Q: What are the starting sequences?

A: The target, a bacterial 2Fe-2S ferredoxin-type domain-containing protein: MITFKLNGKTVQGDGGEYILPVAQRNGVEIPTLCHHKVLEPAGMCRLCTVELFDGRRSRFVTSCNYPIWEGMEVKTDSARVRQGRKLIVEMLLARCPDVPVLKRLGTEYGVEEPCLSG

The starting minibinder, 94 residues long: GLSKEEKYEKYRKFFKKIAKKFKDFFRSFVEDNEEEYKEYKRAFKIKTKKFEKELKELADKGASDEAILDLILEAISFFMSHDPDEIIEIAKNS

Backbone model:
């Protein structure tokens, strides 16, 4: 049993578990598009990115494949996380402008539709 | 349509615009250490120039807009998946 902070709340998970499943069962929504058929060929959806403080510095990790460890501090919606997701959504919308889930994410993160012409 | 050269310049400008936004965003993780930030900026420039060369090769081959945008997504994903120390080390070895 591993105990860590998720958005300031103490949560628990099993050894070898990733951040994403623990967040999901605690009602924390983290956007993911890793298996979307239109986006899957790129293999580059980093929307599940979260901020990890390891006791010394913060960095980004992908919650879908980053294992939990005792005493980590995870933020899923910090200003840095939201800005990082905004950049990813902006790029994904330039690639696939007509995908409904991307349009909704664009609205959520304040992405203005990028223009590649002119 | 656009010539291959015009297509390259279009996507090069777009790539540099996005890359600058990402560099400025990632600065917040290293700004407390001036030496690390200077090395990060240099490493970032080395890697962006490598991606620009790959972008030119794709444009010269007549690659689709989608393929070129996929390369740009690969570049962004690379910077998102590595902390500054890792990017610095990778740039030294490339």

Q: Where do they meet?

A: The target offers a helical stretch including Arg80, Leu87, Glu90, Met91 and Arg95, a strand carrying Arg59 and Phe60, and loop residues such as Arg57 and Leu116. The binder faces these mainly with helices 1 and 3. All structures and outcomes here are computed, with no binding measured. Each step modifies the parent sequence, meaning the best binder so far.

Q: Ser28, in the binder's helix 1, only grazes the target's Arg80. Is Ser28→Gln harmful or helpful?

A: Neither, the predictions suggest. The longer glutamine rests against Arg80 and hydrogen-bonds to the target's Gln83, but this seems to add little. The parent sequence stays.

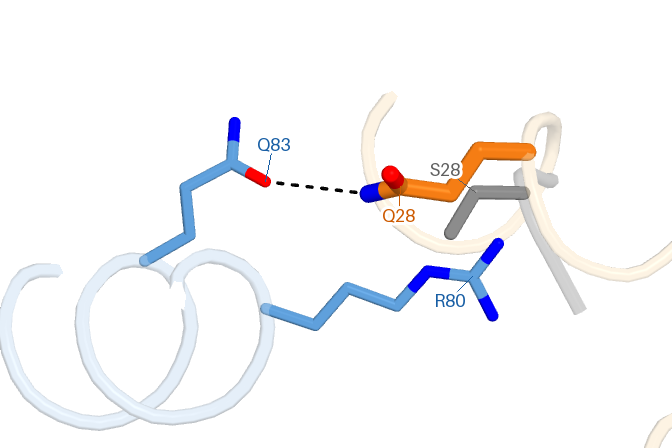
Ser28→Gln beside the target's Arg80 and Gln83, with the old side chain gray, the new one orange and target residues blue. Each close-up shows one of several predicted models, with close polar atoms joined by dashes; the description keeps to bonds found in a majority of the models.

Q: Asp85, in helix 4, forms a salt bridge with the target's Arg57. Say whether Asp85→Glu hurts or helps binding.

A: Neither, as modelled, so Asp85 remains. Glutamate preserves the charge and the bridge and lies along Arg57, while the binder's Asp83 loses its bridge to the target's Arg59. Either acid appears to serve.

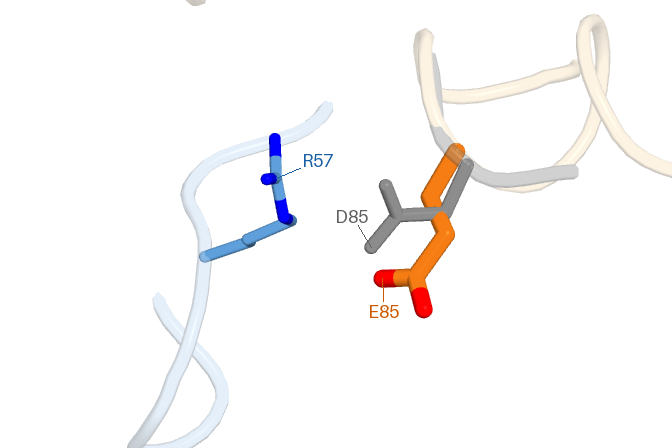
Asp85→Glu near the target's Arg57, with the old binder overlaid on the new pose.

Q: Val30, in helix 1, has no steady target contact; Leu73, in helix 3, meets the target's Met91, Leu92 and Arg95. If built, would Val30→Phe/Leu73→Ile beat the parent sequence?

A: Most likely, yes: predicted binding is plainly better, and both substitutions carry forward. Phe30 just reaches the target's Arg57, while Ile73 keeps Arg95. The binder's Ile18 gains the target's Met91, and its Ser28 backbone hydrogen-bonds to the target's Arg80. The helices may settle better, though neither substitution can be credited alone.

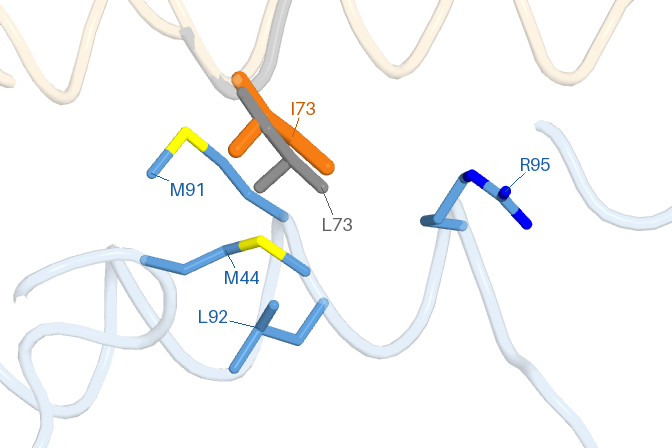
Leu73→Ile with the target's Met44, Met91, Leu92 and Arg95.

Q: Ile18, in helix 1, lies against the target's Glu90 and Met91, and Asp85 pairs with the target's Arg57. With Ile18→Pro/Asp85→Thr, does the binder hold on any differently?

A: Yes, its predicted hold is far weaker, and the pair is dropped. No reliable bound arrangement emerges, so contacts cannot explain it. Proline tends to disrupt helices and threonine removes a charge; either could contribute.

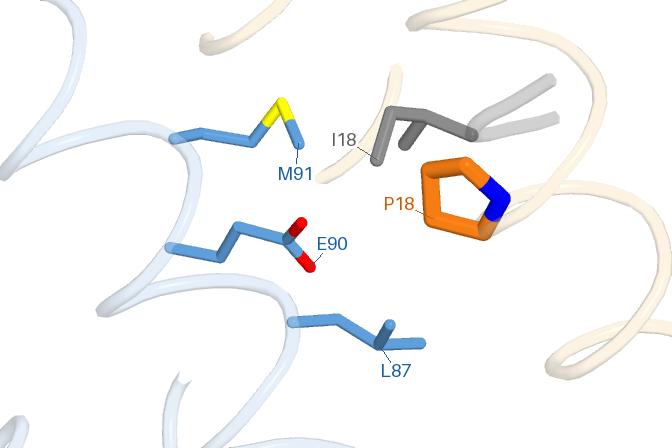
Ile18→Pro with the target's Leu87, Glu90 and Met91.

Q: Phe25, in helix 1, touches the target's Phe60, Arg80, Gln83, Gly84 and Leu87. Determine whether binding rises after Phe25→Leu.

A: Yes, predicted binding rises greatly, and Leu25 joins the parent sequence. It keeps Phe60, Arg80 and Gln83 but gives up Gly84 and Leu87. The binder's Ser28 adds hydrogen bonding to Arg80, and its Phe30 settles against the target's Arg57. A smaller hydrophobic side chain probably lets the helix seat more comfortably, despite touching less itself.

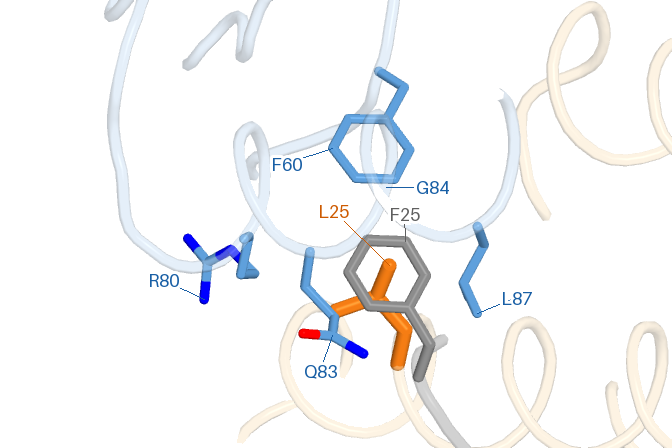
Phe25→Leu among the target's Phe60, Arg80, Gln83, Gly84 and Leu87.

Q: Ile76, in helix 3, contacts the target's Met91. Is Ile76→Met harmful or helpful?

A: Helpful, and plainly so in the predictions; it is kept. Met76 still meets Met91, and the binder's Pro84 now touches the target's Arg59, though Ser28 loses its added hydrogen bond. The contacts leave the gain largely unexplained, but flexible, unbranched methionine may fit this hydrophobic spot better.

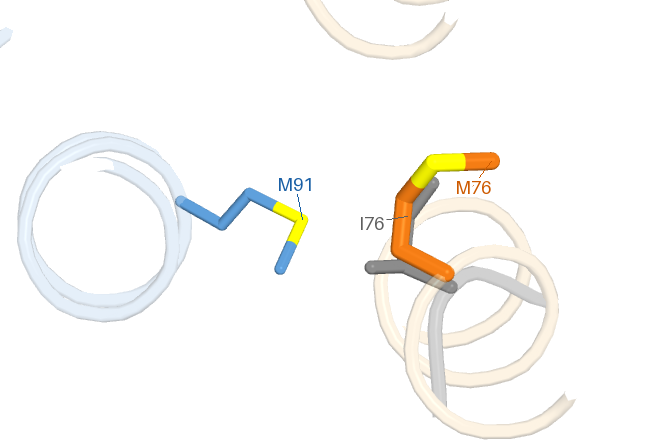
Ile76→Met beside the target's Met91.

Q: Lys7, in helix 1, makes no lasting target contact, and Glu66, in helix 3, leans on the target's Arg95. Say whether Lys7→Arg/Glu66→Asn hurts or helps.

A: Neither, by prediction, and the parent sequence stands. Arg7 also finds no steady partner. Asn66 stays against Arg95 and hydrogen-bonds to it, so a neutral polar group may do as well as the acid.

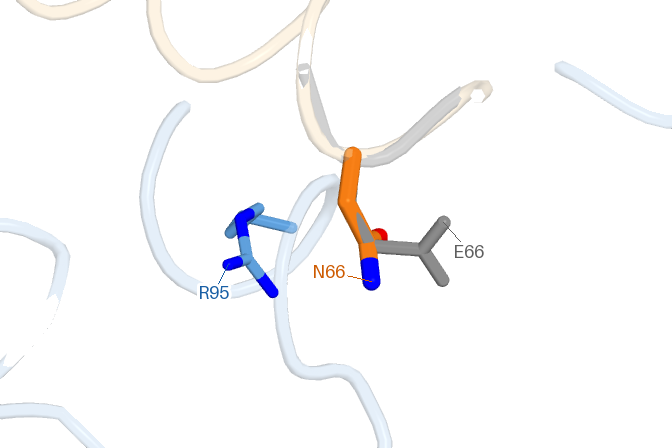
Glu66→Asn beside the target's Arg95.

Q: Ile18 still sits against the target's Glu90 and Met91. Would an Ile18→Lys variant beat the parent sequence?

A: Probably not; it is predicted to fall plainly short, so Ile18 stays. Lys18 touches both residues and forms a salt bridge with Glu90, but the binder's Lys21 loses its own bridge there, and its Phe14 leaves the target's Ala94. The likely result is one bridge traded for another, with a charge placed beside nonpolar Met91.

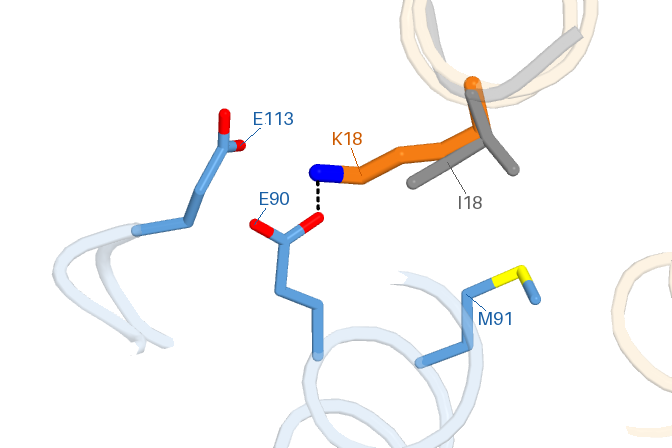
Ile18→Lys with the target's Glu90, Met91 and Glu113.

Q: Back to Glu66, resting on the target's Arg95. Does Glu66→Asn alone change the binder's hold?

A: Not really; the predicted hold is the same, and Glu66 is retained. Asn66 touches Arg95, this time without a hydrogen bond, while the binder's Lys10 bonds to the backbone of the target's Ser117. The charge at position 66 looks dispensable.

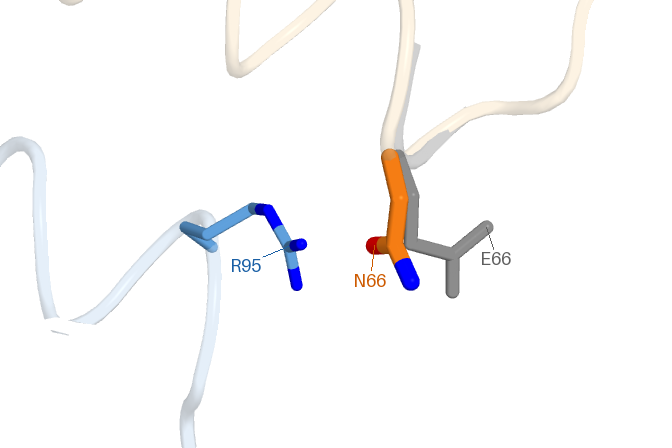
Glu66→Asn on its own, next to the target's Arg95.

Q: Asp65, in helix 3, has no steady partner on the target. Determine whether binding rises after Asp65→Lys.

A: No, it stays flat in the predictions, leaving the parent sequence unchanged. Lys65 has no partner either, which probably explains why reversing the charge is tolerated. Elsewhere, the binder's Lys10 hydrogen-bonds to the target's Leu116 backbone, and its Asp83 bridges to the target's Arg57.

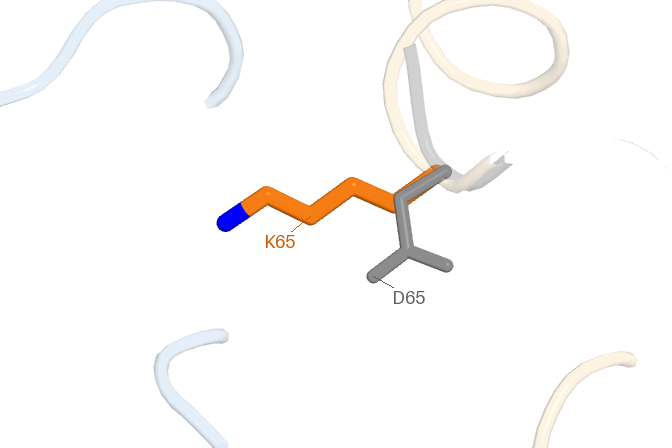
Asp65→Lys, with no target residue close enough to draw.

Q: Ser77, in helix 3, touches the target's Arg46. Is Ser77→Ala harmful or helpful?

A: Neither, as computed, so serine stays. Alanine makes the same contact, suggesting that the hydroxyl contributes little.

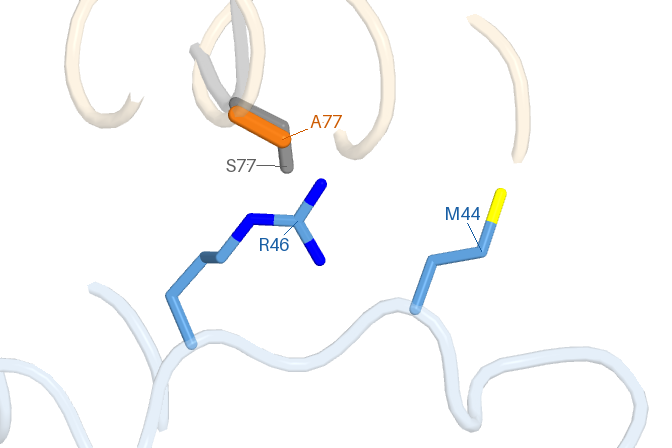
Ser77→Ala near the target's Met44 and Arg46.

Q: Leu25 nestles against the target's Phe60, Arg80 and Gln83, and Phe30 against its Arg57. Say whether Leu25→Trp/Phe30→Glu hurts or helps.

A: It hurts predicted binding severely, and is discarded. Trp25 touches Phe60, Gln83 and the target's Gly84, and hydrogen-bonds to the Arg80 backbone. Glu30 makes no steady contact, despite the positive Arg57. The binder's Phe26 and Met80 both lose Phe60. Bulky tryptophan may wedge the surfaces apart, but losing the ring at position 30 could also matter.

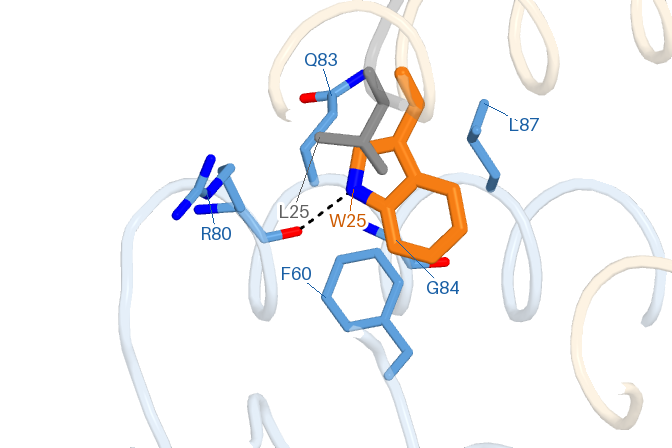
Leu25→Trp among the target's Phe60, Arg80, Gln83, Gly84 and Leu87.

Q: Phe30 covers the target's Arg57, and the binder's Met80, in helix 3, reaches the target's Thr49, Phe60 and Ile88. Would Phe30→Leu/Met80→Leu beat the parent sequence?

A: Probably not; modelled binding is plainly weaker, and neither is kept. Leu30 only brushes Arg57, and Leu80 trades Thr49 for the target's Arg46. The binder's Glu36 and Asp85 lose salt bridges to the target's Arg56, and its Pro84 leaves the target's Arg59. Either leucine might loosen the fit along this arginine-rich edge.

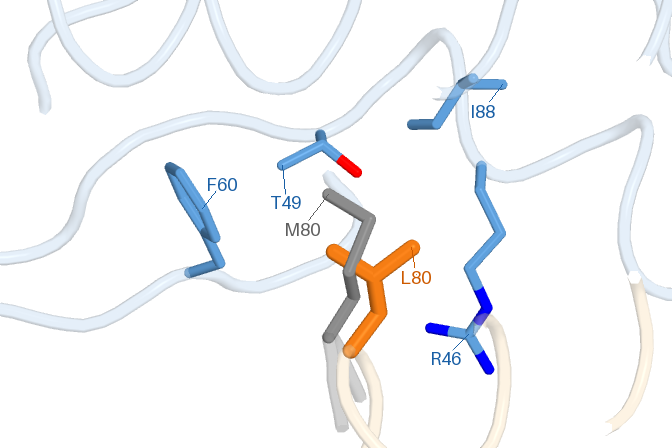
Met80→Leu with the target's Arg46, Thr49, Phe60 and Ile88.

Q: Lys10, in helix 1, lies against the target's Leu116, and Ile73 now meets the target's Met91 and Arg95. With Lys10→Tyr/Ile73→Leu, does the hold change?

A: Yes, the predicted hold plainly weakens, so the parent sequence stands. Tyr10 keeps Leu116 and hydrogen-bonds to its backbone, and Leu73 adds the target's Leu92, but the binder's Phe14 loses the target's Ala94. This fits a preference for isoleucine at 73, although the tyrosine could be responsible.

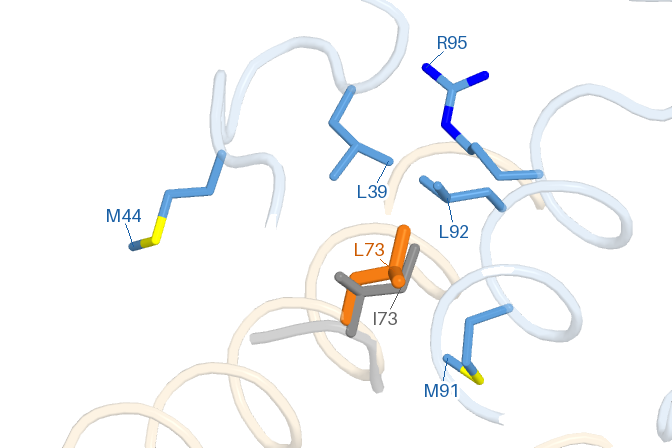
Ile73→Leu with the target's Leu39, Met44, Met91, Leu92 and Arg95.

Q: Ile73 and Met76 both contact the target's Met91, and Ile73 also its Arg95. Determine whether binding rises after Ile73→Val/Met76→Glu.

A: No, it is predicted to fall plainly, and the pair is set aside. Val73 keeps only Met91, while Glu76 leaves it and merely skims the target's Arg46 and Ile88. The binder's Phe14 and Ile72 pick up Met91, but its Phe22 loses it, and its Met80 loses Ile88. A charge in this hydrophobic cluster is a plausible cause, as is the shorter valine.

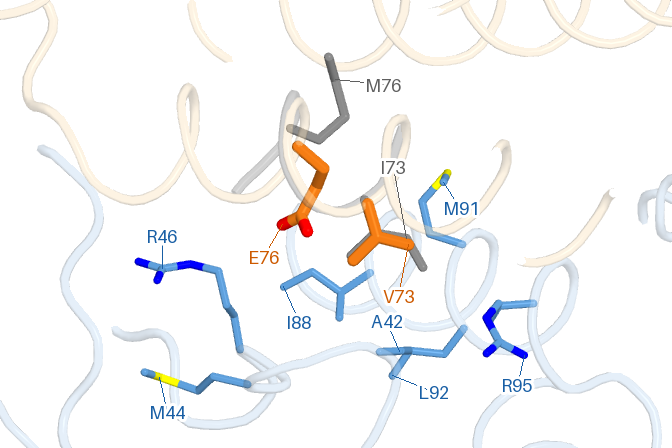
Ile73→Val/Met76→Glu with target residues including Arg46, Ile88, Met91 and Arg95.

Q: Phe30 rests on the target's Arg57. The binder's loop residue Asp83 bridges to the target's Arg59 but sits near its like-charged Asp54. Is Phe30→Tyr/Asp83→Ser harmful or helpful?

A: Neither, going by the predictions, and it is not adopted. Tyr30 keeps the Arg57 contact, as a similar ring might. Ser83 still touches Arg59, shedding both the bridge and the repulsion, which may cancel out.

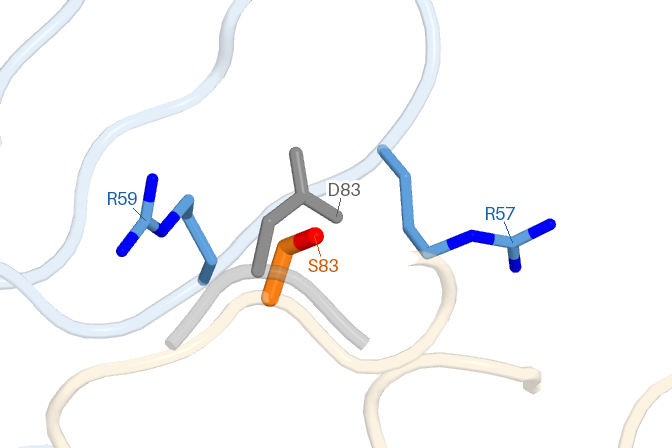
Asp83→Ser near the target's Arg57 and Arg59.

Q: Which design is best overall?

A: The one carrying Phe25→Leu/Val30→Phe/Leu73→Ile/Ile76→Met. It is predicted to bind far better than the start, with a confidently modelled interface.

Its sequence: GLSKEEKYEKYRKFFKKIAKKFKDLFRSFFEDNEEEYKEYKRAFKIKTKKFEKELKELADKGASDEAILDLIIEAMSFFMSHDPDEIIEIAKNS

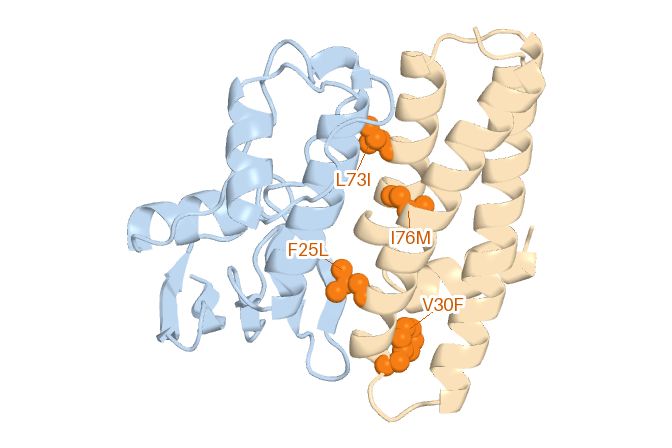
The final complex, with the target pale blue, the binder pale orange and side chains that differ from the start as orange spheres.

Q: What does this target want from a binder?

A: The predictions favor well-fitted hydrophobic side chains around the target's Phe60 and Met91. The clearest evidence supports leucine over phenylalanine at binder position 25, methionine over isoleucine at 76, and isoleucine over lysine at 18. The binder's Phe22, Phe26, Phe29 and Met80 complete that surface. Isoleucine at 73 and an aromatic ring at 30 also look favored, though they are only changed alongside other positions.

Around this core, the modelled binder sets Glu36, Asp70 and Asp85 against the target's arginines, and Lys17 and Lys21 against its Glu90. Binder positions 7, 28, 65, 66 and 77 tolerate the substitutions tried. The predictions argue against bulk at 25 and charge at 18 and, less certainly, against proline in helix 1 or acids at 30 and 76. They reward overall fit more consistently than an extra hydrogen bond or salt bridge.